Engineer: One loop asparagine on the target seems to draw contacts from all over our nanobody. The target is a Cro/Cl family transcriptional regulator from Pseudomonadota, and these are the two chains.
Target sequence: MSNVNQVIDKAVSIVGSKSALANKLNITKQAVHNWYLASKVPAERCLEIEELTNGAVTCEQLRPDLNWSILRSTSDA
Starting nanobody, the first template: QVQLQESGGGLVQAGGSLRLSCAASGSISSDHLWTWYRQAPGKQREWVATMGYNGDTHYASSVEGRFTLSRDNAKNTVYLQMNSLKPEDTAVYYCNLAQDRVHYWGQGTQVTVSS

Modelled complex:
Amino acid sequence: MSNVNQVIDKAVSIVGSKSALANKLNITKQAVHNWYLASKVPAERCLEIEELTNGAVTCEQLRPDLNWSILRSTSDA
Amino acid sequence: QVQLQESGGGLVQAGGSLRLSCAASGSISSDHLWTWYRQAPGKQREWVATMGYNGDTHYASSVEGRFTLSRDNAKNTVYLQMNSLKPEDTAVYYCNLAQDRVHYWGQGTQVTVSS
């Protein structure tokens, strides 16, 4: 099962379409398509996608090879 | 502009069910997201479920199969049906509506699941 492409599909479904996702990120639809071809989302887009999907798609899901723990600090507990 | 009112929280025994409601007043655009979050004491706020622009539903793995998100368009209301509740589901549940790059939040409703 291609986990990254399924995660991109989830983001696309939530915002409506590949074109809608590209428009909200201010990138081309071809750039989104290239993520599918590479099975990889650029690190700098992951937070934007997490915000666009209201947390339904996370940076950890998009790039599990990277450490996102600084974004998740809960030291104020 | 948009105000959210949550209801349906309460105390329930493990294995029980609750239905949370979130009613919106004001203008809702065609491109919007309904989301439920929850926050237990001393923990980060956790994403629970989202209804996408086209009405598709997505769930956190910890609740999938037990929680169901639905809506009543005539009432501008979303519901979170919570079945097979566990003590770990104890939290304040928050409704969020995201539209036009603006987030609207409810005040939260307490859900307490006793063993």
Which asparagine is it, and what surrounds it?

Analyst: It is the target's Asn54, just past the end of a helix. In the starting model, the binder's Thr35 in CDR1, Tyr37 in the framework, and Asn96 and His103 in CDR3 all hydrogen-bond to it. Leu33 in CDR1 rests on the target's Ile14 and Thr53, and framework Trp47 covers Gly55 and Ala56. CDR2 works along another helix: Tyr53 lies against Val15 and Lys24 and shares a backbone-to-backbone hydrogen bond with Ile14, Asp56 hydrogen-bonds to Ser13, and His58 sits on Lys10 and Ile14. Nothing here is measured: the structures and the effects on binding are all computed.

Engineer: Start with Asp56 in CDR2, which hydrogen-bonds to the target's Ser13. What does the swap D56Y do?

Analyst: Predicted affinity decreases, so the template stays as it is. Tyr56 is left with only marginal contact to Ser13, although the binder's His58 picks up a hydrogen bond to that serine. A likely reason is that a bulky aromatic ring replaces a compact acid that suits the serine's hydroxyl.

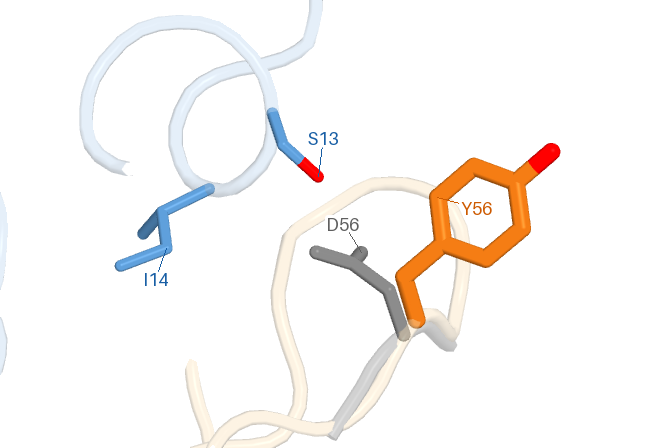
Close-up of D56Y beside the target's Ser13 and Ile14, with the old side chain in gray, the new one in orange and the target's residues in blue. Each close-up shows one of several predicted models, with close polar atoms joined by dashes; the text counts only contacts that most of the models share.

Engineer: Next is Tyr53, also in CDR2, which lies against Val15 and Lys24 and is tied to Ile14 through the backbone. The swap is Y53E.

Analyst: It is strongly disfavored by the calculation, and the template is unchanged. The model no longer places this mutant on the target with confidence, so no new contacts can be read. Glutamate gives up the aromatic ring and puts a charge beside the greasy Ile14 and Val15, which probably outweighs any attraction to Lys24.

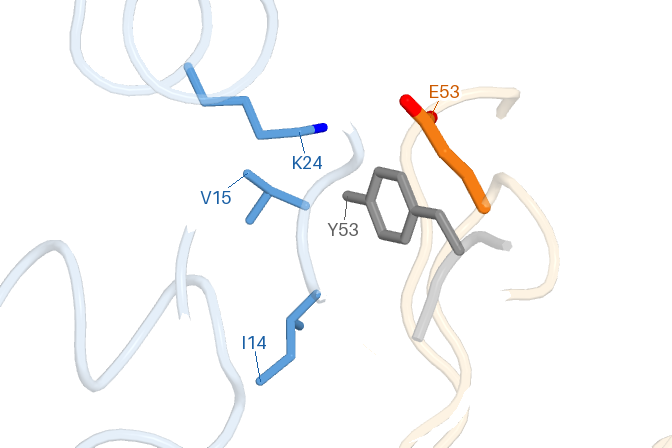
Close-up of Y53E with the target's Ile14, Val15 and Lys24.

Engineer: Now a double mutant: T35M in CDR1, where Thr35 both touches and hydrogen-bonds to the target's Asn54, together with D56E in CDR2, at the residue that bonds Ser13.

Analyst: The pair comes out far behind in the prediction, and the template holds. Again the binding pose is too uncertain to read. Methionine cannot replace threonine's hydrogen bond to Asn54, which may matter, but this mutant alone can't divide the loss between the two swaps.

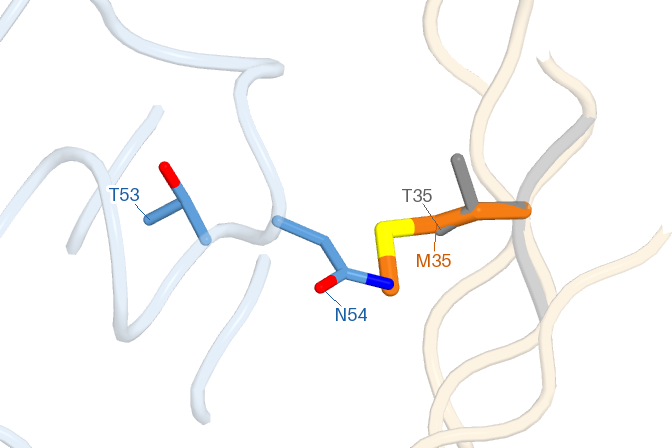
Close-up of T35M near the target's Thr53 and Asn54, with the variant laid onto the earlier design's pose.

Engineer: Let's move to CDR3 with another pair. Ala98 has only a glancing contact with the target's Asn54, and Arg101 has no steady contact at all. The swaps are A98R and R101N.

Analyst: This mutant comes out ahead in the prediction and becomes the template. Arg98 forms a salt bridge with the target's Glu51, hydrogen-bonds to the backbone of Glu51 and Leu52, and lies against both of them and Asn54. His58 gains a hydrogen bond to Ser13, while His103 loses its bond to Asn54. Asn101 still touches nothing steadily. The new charge pairing with Glu51 is a plausible source of the gain, though the two swaps are not tested apart.

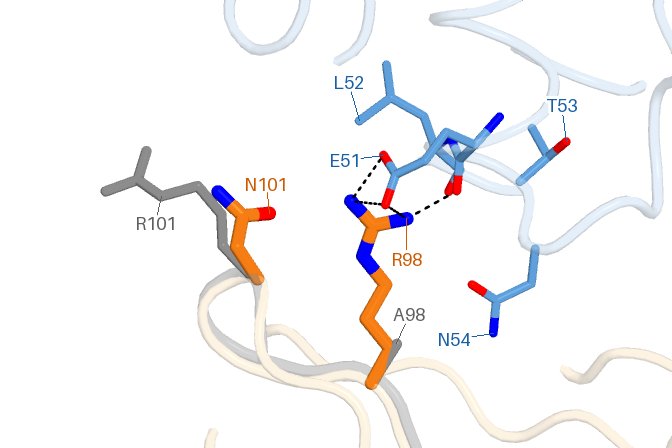
Close-up of A98R and R101N with the target's Glu51, Leu52, Thr53 and Asn54.

Engineer: Staying at the new Arg98, what about R98F?

Analyst: The modelled interaction gets much weaker, and the arginine stays in the template. The complex is no longer placed confidently. Phenylalanine offers bulk but no charge, so it cannot form the salt bridge to the target's Glu51 or the side-chain hydrogen bonds to the nearby backbone.

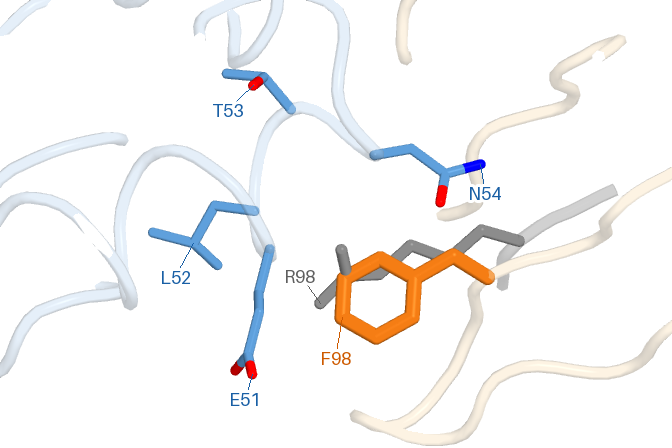
Close-up of R98F with the target's Glu51, Leu52, Thr53 and Asn54.

Engineer: Two positions along CDR3, Asp100 has no steady contact with the target. The swap is D100R.

Analyst: Predicted affinity increases, and Arg100 joins the template. The contacts don't explain why: Arg100 doesn't settle on the target either, and the one loss noted is Leu33's contact with Thr53. The swap does turn a negative charge positive, but any longer-range effect of that is a guess.

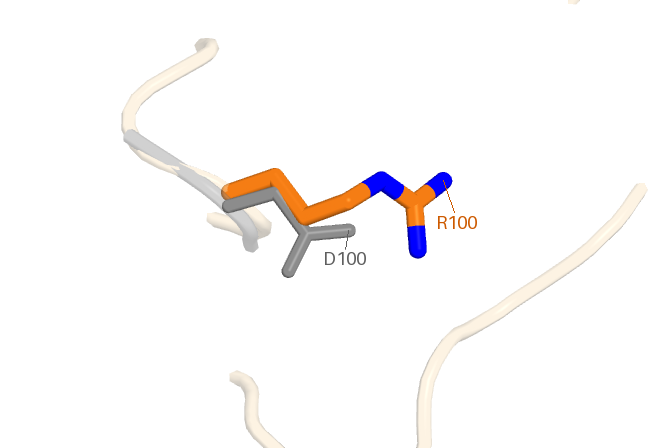
Close-up of D100R, with no target residue near enough to be drawn.

Engineer: The next mutant pairs Y53T in CDR2, at the tyrosine against Val15 and Lys24, with N96G in CDR3, at an asparagine that hydrogen-bonds to the target's Asn54.

Analyst: Together they are predicted to be highly deleterious, so neither is carried forward. No dependable pose remains. Threonine is much smaller than tyrosine, and glycine has no side chain to reach Asn54, so both sites plausibly lose contact. The shares can't be separated here.

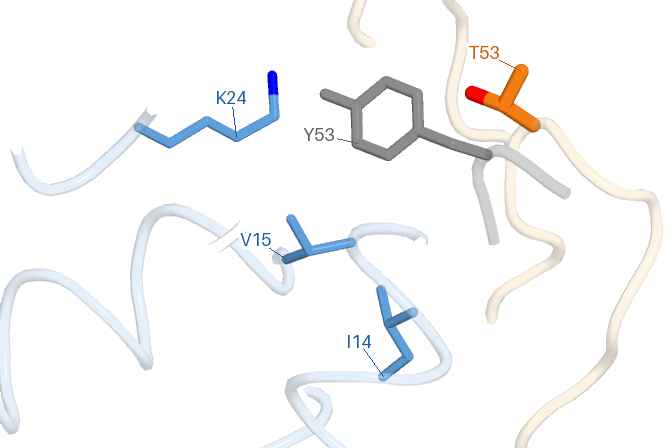
Close-up of Y53T with the target's Ile14, Val15 and Lys24, with the variant laid onto the earlier design's pose.

Engineer: Back to CDR1. Leu33 now rests on the target's Ile14. What happens with L33P?

Analyst: The calculation disfavors it heavily, and Leu33 remains. The mutant has no trustworthy placement on the target. Proline is shorter and stiffens the chain, so it probably fills the space poorly and may disturb the loop as well.

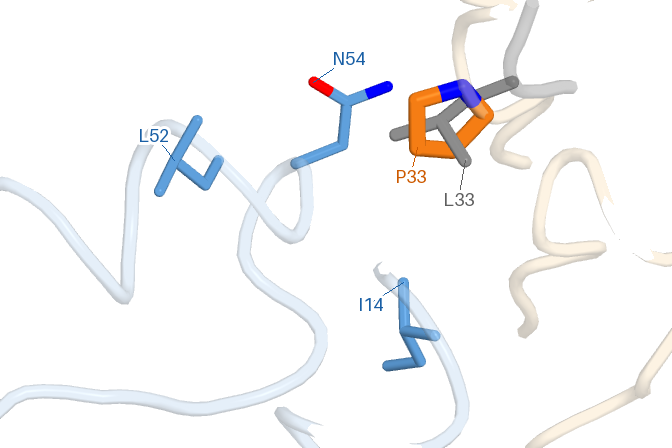
Close-up of L33P with the target's Ile14, Leu52 and Asn54.

Engineer: Then two CDR2 swaps at once. T50S alters a residue lightly touching the target's Ile14, Thr53 and Ala56, and G52L alters one lightly touching Ile14.

Analyst: Predicted affinity drops sharply, and the template is kept. The pose is lost to confident modelling. Serine is a modest change from threonine, whereas leucine adds real bulk where glycine has none, so crowding at position 52 is a reasonable suspicion. It remains one, because the swaps were never separated.

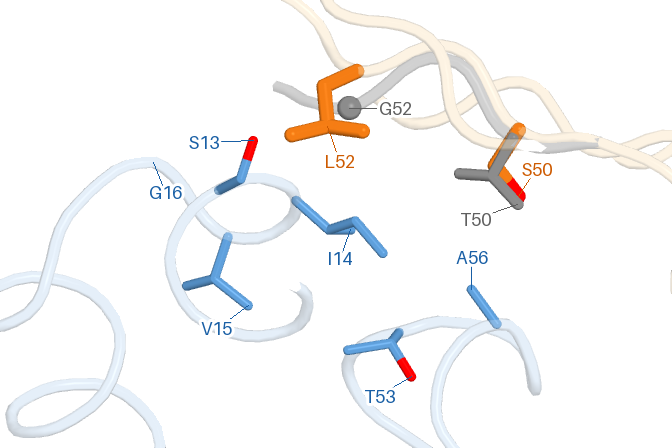
Close-up of G52L and T50S near the target's Ser13, Ile14, Val15, Gly16, Thr53 and Ala56, with the variant laid onto the earlier design's pose.

Engineer: Another pair: D31Q in CDR1, where Asp31 just grazes the target's Lys24, and H58I in CDR2, where His58 sits on Lys10 and Ile14 and hydrogen-bonds to Ser13.

Analyst: The pair falls far behind in the prediction, leaving the template alone. There is no reliable pose to inspect. Isoleucine could still sit against Ile14 but cannot hydrogen-bond to Ser13, and glutamine drops a negative charge near Lys24. Either could contribute, and the result doesn't say how much.

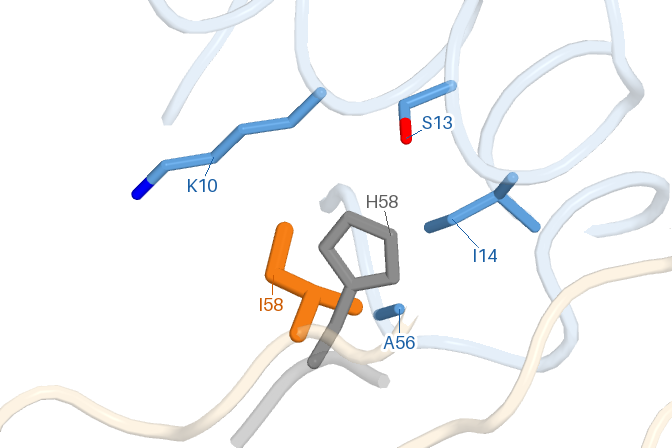
Close-up of H58I with the target's Lys10, Ser13, Ile14 and Ala56.

Engineer: Asn96 in CDR3, which hydrogen-bonds to the target's Asn54, now gets a swap of its own: N96Y.

Analyst: It is predicted to be strongly deleterious, and Asn96 stays. Tyr96 lies against Asn54 but makes no hydrogen bond to it. Meanwhile Arg98 loses its contacts with Leu52 and its own hydrogen bond to Asn54. The large ring probably crowds a spot that suits a small polar side chain.

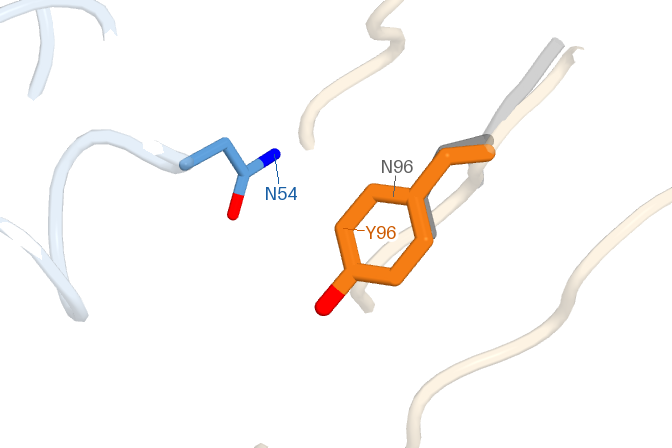
Close-up of N96Y beside the target's Asn54.

Engineer: Next, Y53L in CDR2 comes with R98Q in CDR3. Tyr53 still has Ile14, Val15 and Lys24, and Arg98 has Glu51, Leu52 and Asn54.

Analyst: The modelled interaction gets much weaker, so both original residues are retained. Leu53 keeps the backbone bond to Ile14 and the contact with Val15 but loses Lys24. Gln98 touches only Asn54, giving up Glu51 and Leu52. Tyr37 and His103 each gain a hydrogen bond to Asn54, without rescuing the prediction. Glutamine's missing charge fits the loss of the salt bridge, but the swaps share the result.

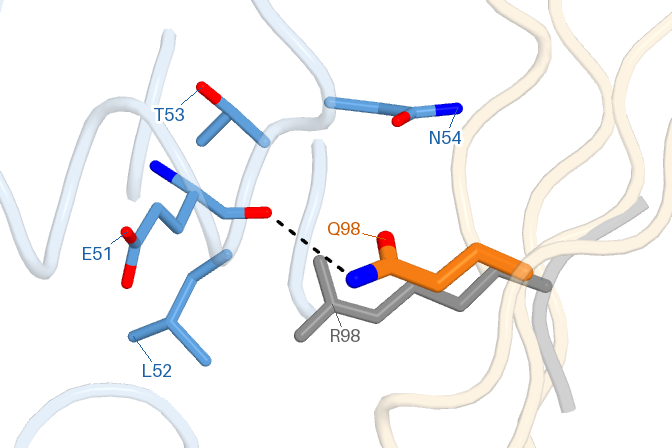
Close-up of R98Q with the target's Glu51, Leu52, Thr53 and Asn54.

Engineer: A subtler change at Tyr53, then: Y53F, which removes only the hydroxyl.

Analyst: Phenylalanine comes out behind in the prediction, by a clear margin but not a collapse, and the template keeps tyrosine. Phe53 still rests on Val15, but the backbone bond to Ile14 and the contact with Lys24 are gone. Tyrosine's hydroxyl is not seen bonding to the target, so the contacts don't show why its removal has this effect.

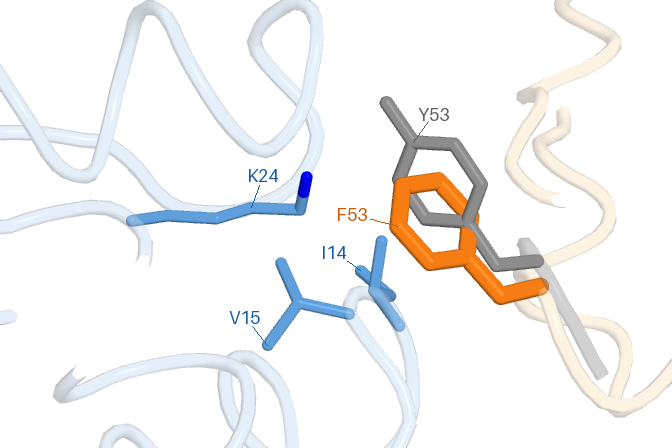
Close-up of Y53F with the target's Ile14, Val15 and Lys24.

Engineer: Leu33 in CDR1 again, still resting on the target's Ile14. This time the swap is L33M.

Analyst: This one is favored by the calculation, and Met33 enters the template. The side chain now lies against Asn54 instead of Ile14, while Tyr53 gives up its contact with Lys24. Methionine is longer and more flexible than leucine, which may help it settle by the asparagine, though the contact list alone shows no obvious net gain.

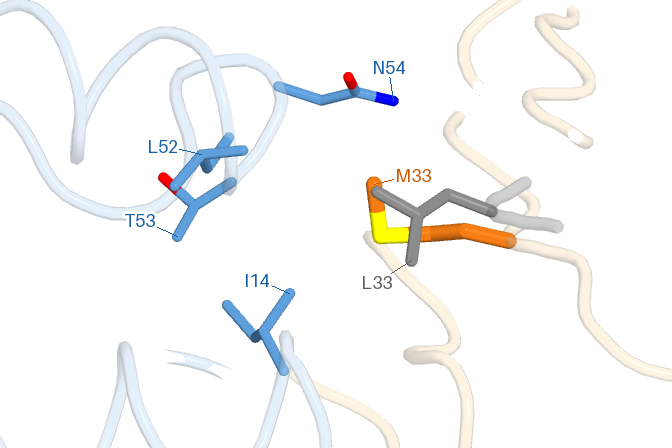
Close-up of L33M with the target's Ile14, Leu52, Thr53 and Asn54.

Engineer: D56E was tried earlier only alongside T35M. What does it do alone, opposite the target's Ser13?

Analyst: It is predicted to be neutral, so the template keeps Asp56. Glu56 makes the same hydrogen bond to Ser13, and both side chains carry an acid. This also makes T35M the likelier culprit in that earlier pair, though the template has changed since.

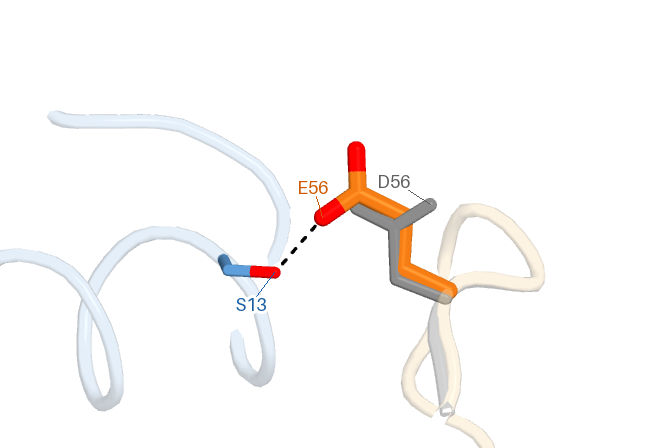
Close-up of D56E beside the target's Ser13.

Engineer: And Arg98, with its salt bridge to the target's Glu51? The swap is R98D.

Analyst: Predicted affinity decreases severely, and Arg98 stays put. Asp98 keeps only a slight contact with Asn54, and His58 loses its hydrogen bond to Ser13. Reversing the charge puts one acid near another, so repulsion from Glu51 is a likely cause.

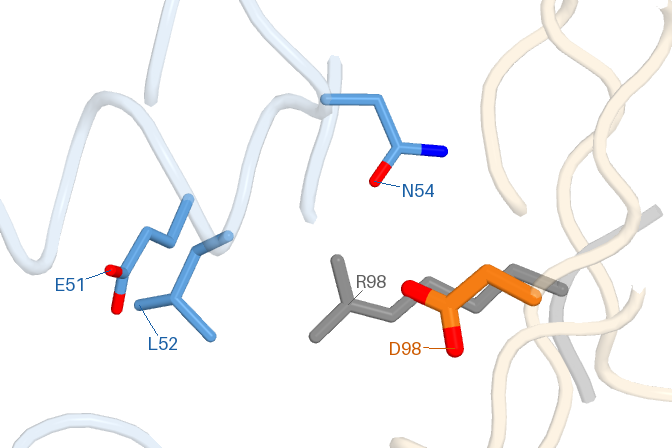
Close-up of R98D with the target's Glu51, Leu52 and Asn54.

Engineer: One more pair: D56E with H103F. His103 sits in CDR3, in slight contact with the target's Glu51 and Asn54.

Analyst: The pair is disfavored by the calculation, and the template stands. Glu56 again bonds Ser13, and Phe103 touches the same two residues as lightly as histidine did. Since D56E alone is neutral, suspicion falls on H103F. The contacts don't reveal a cause, though phenylalanine does lose histidine's polarity.

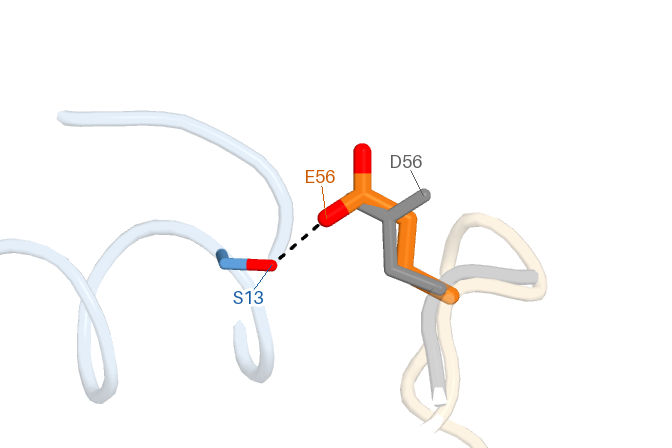
Close-up of D56E beside the target's Ser13.

Engineer: So which design is the overall best?

Analyst: The template with L33M, A98R, D100R and R101N, predicted to bind far better than the start.
Final design: QVQLQESGGGLVQAGGSLRLSCAASGSISSDHMWTWYRQAPGKQREWVATMGYNGDTHYASSVEGRFTLSRDNAKNTVYLQMNSLKPEDTAVYYCNLRQRNVHYWGQGTQVTVSS

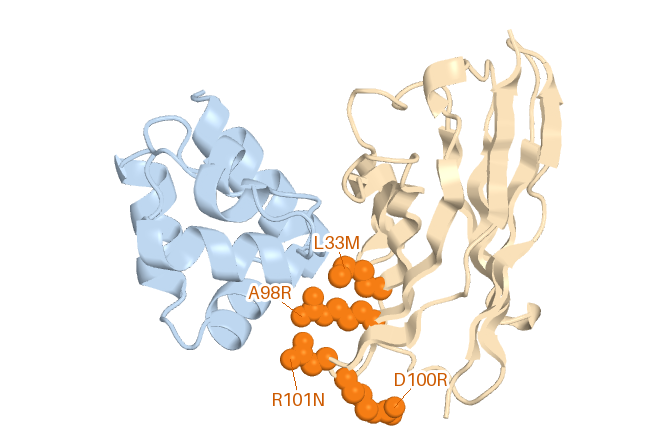
The whole final complex, with the target in pale blue, the binder in pale orange and the side chains that differ from the start shown as orange spheres.

Engineer: What does this target want from a binder?

Analyst: The predictions favor a polar cluster around the target's Asn54, a positive charge facing Glu51, and a CDR2 that fits closely along Ser13, Ile14 and Val15. At 98, arginine is the clearest requirement: phenylalanine and aspartate each do badly alone, and glutamine does badly alongside Y53L. At 96, keep the small, polar asparagine, since tyrosine is costly. Thr35 also looks worth keeping, with less certainty.

In CDR2, position 53 favors tyrosine. Even phenylalanine costs something, and glutamate costs far more. Position 56 wants an acid, aspartate or glutamate, rather than a bulky ring. His58, Thr50 and Gly52 are best left alone, although their swaps were only tested in pairs. At 33, a flexible, greasy side chain suits the site, with methionine ahead of leucine and proline to be avoided.

Two points stay open. Arginine at 100 is favored without any visible contact, and R101N was never tested apart from A98R. His103 seems better than phenylalanine, but that rests on a paired mutant.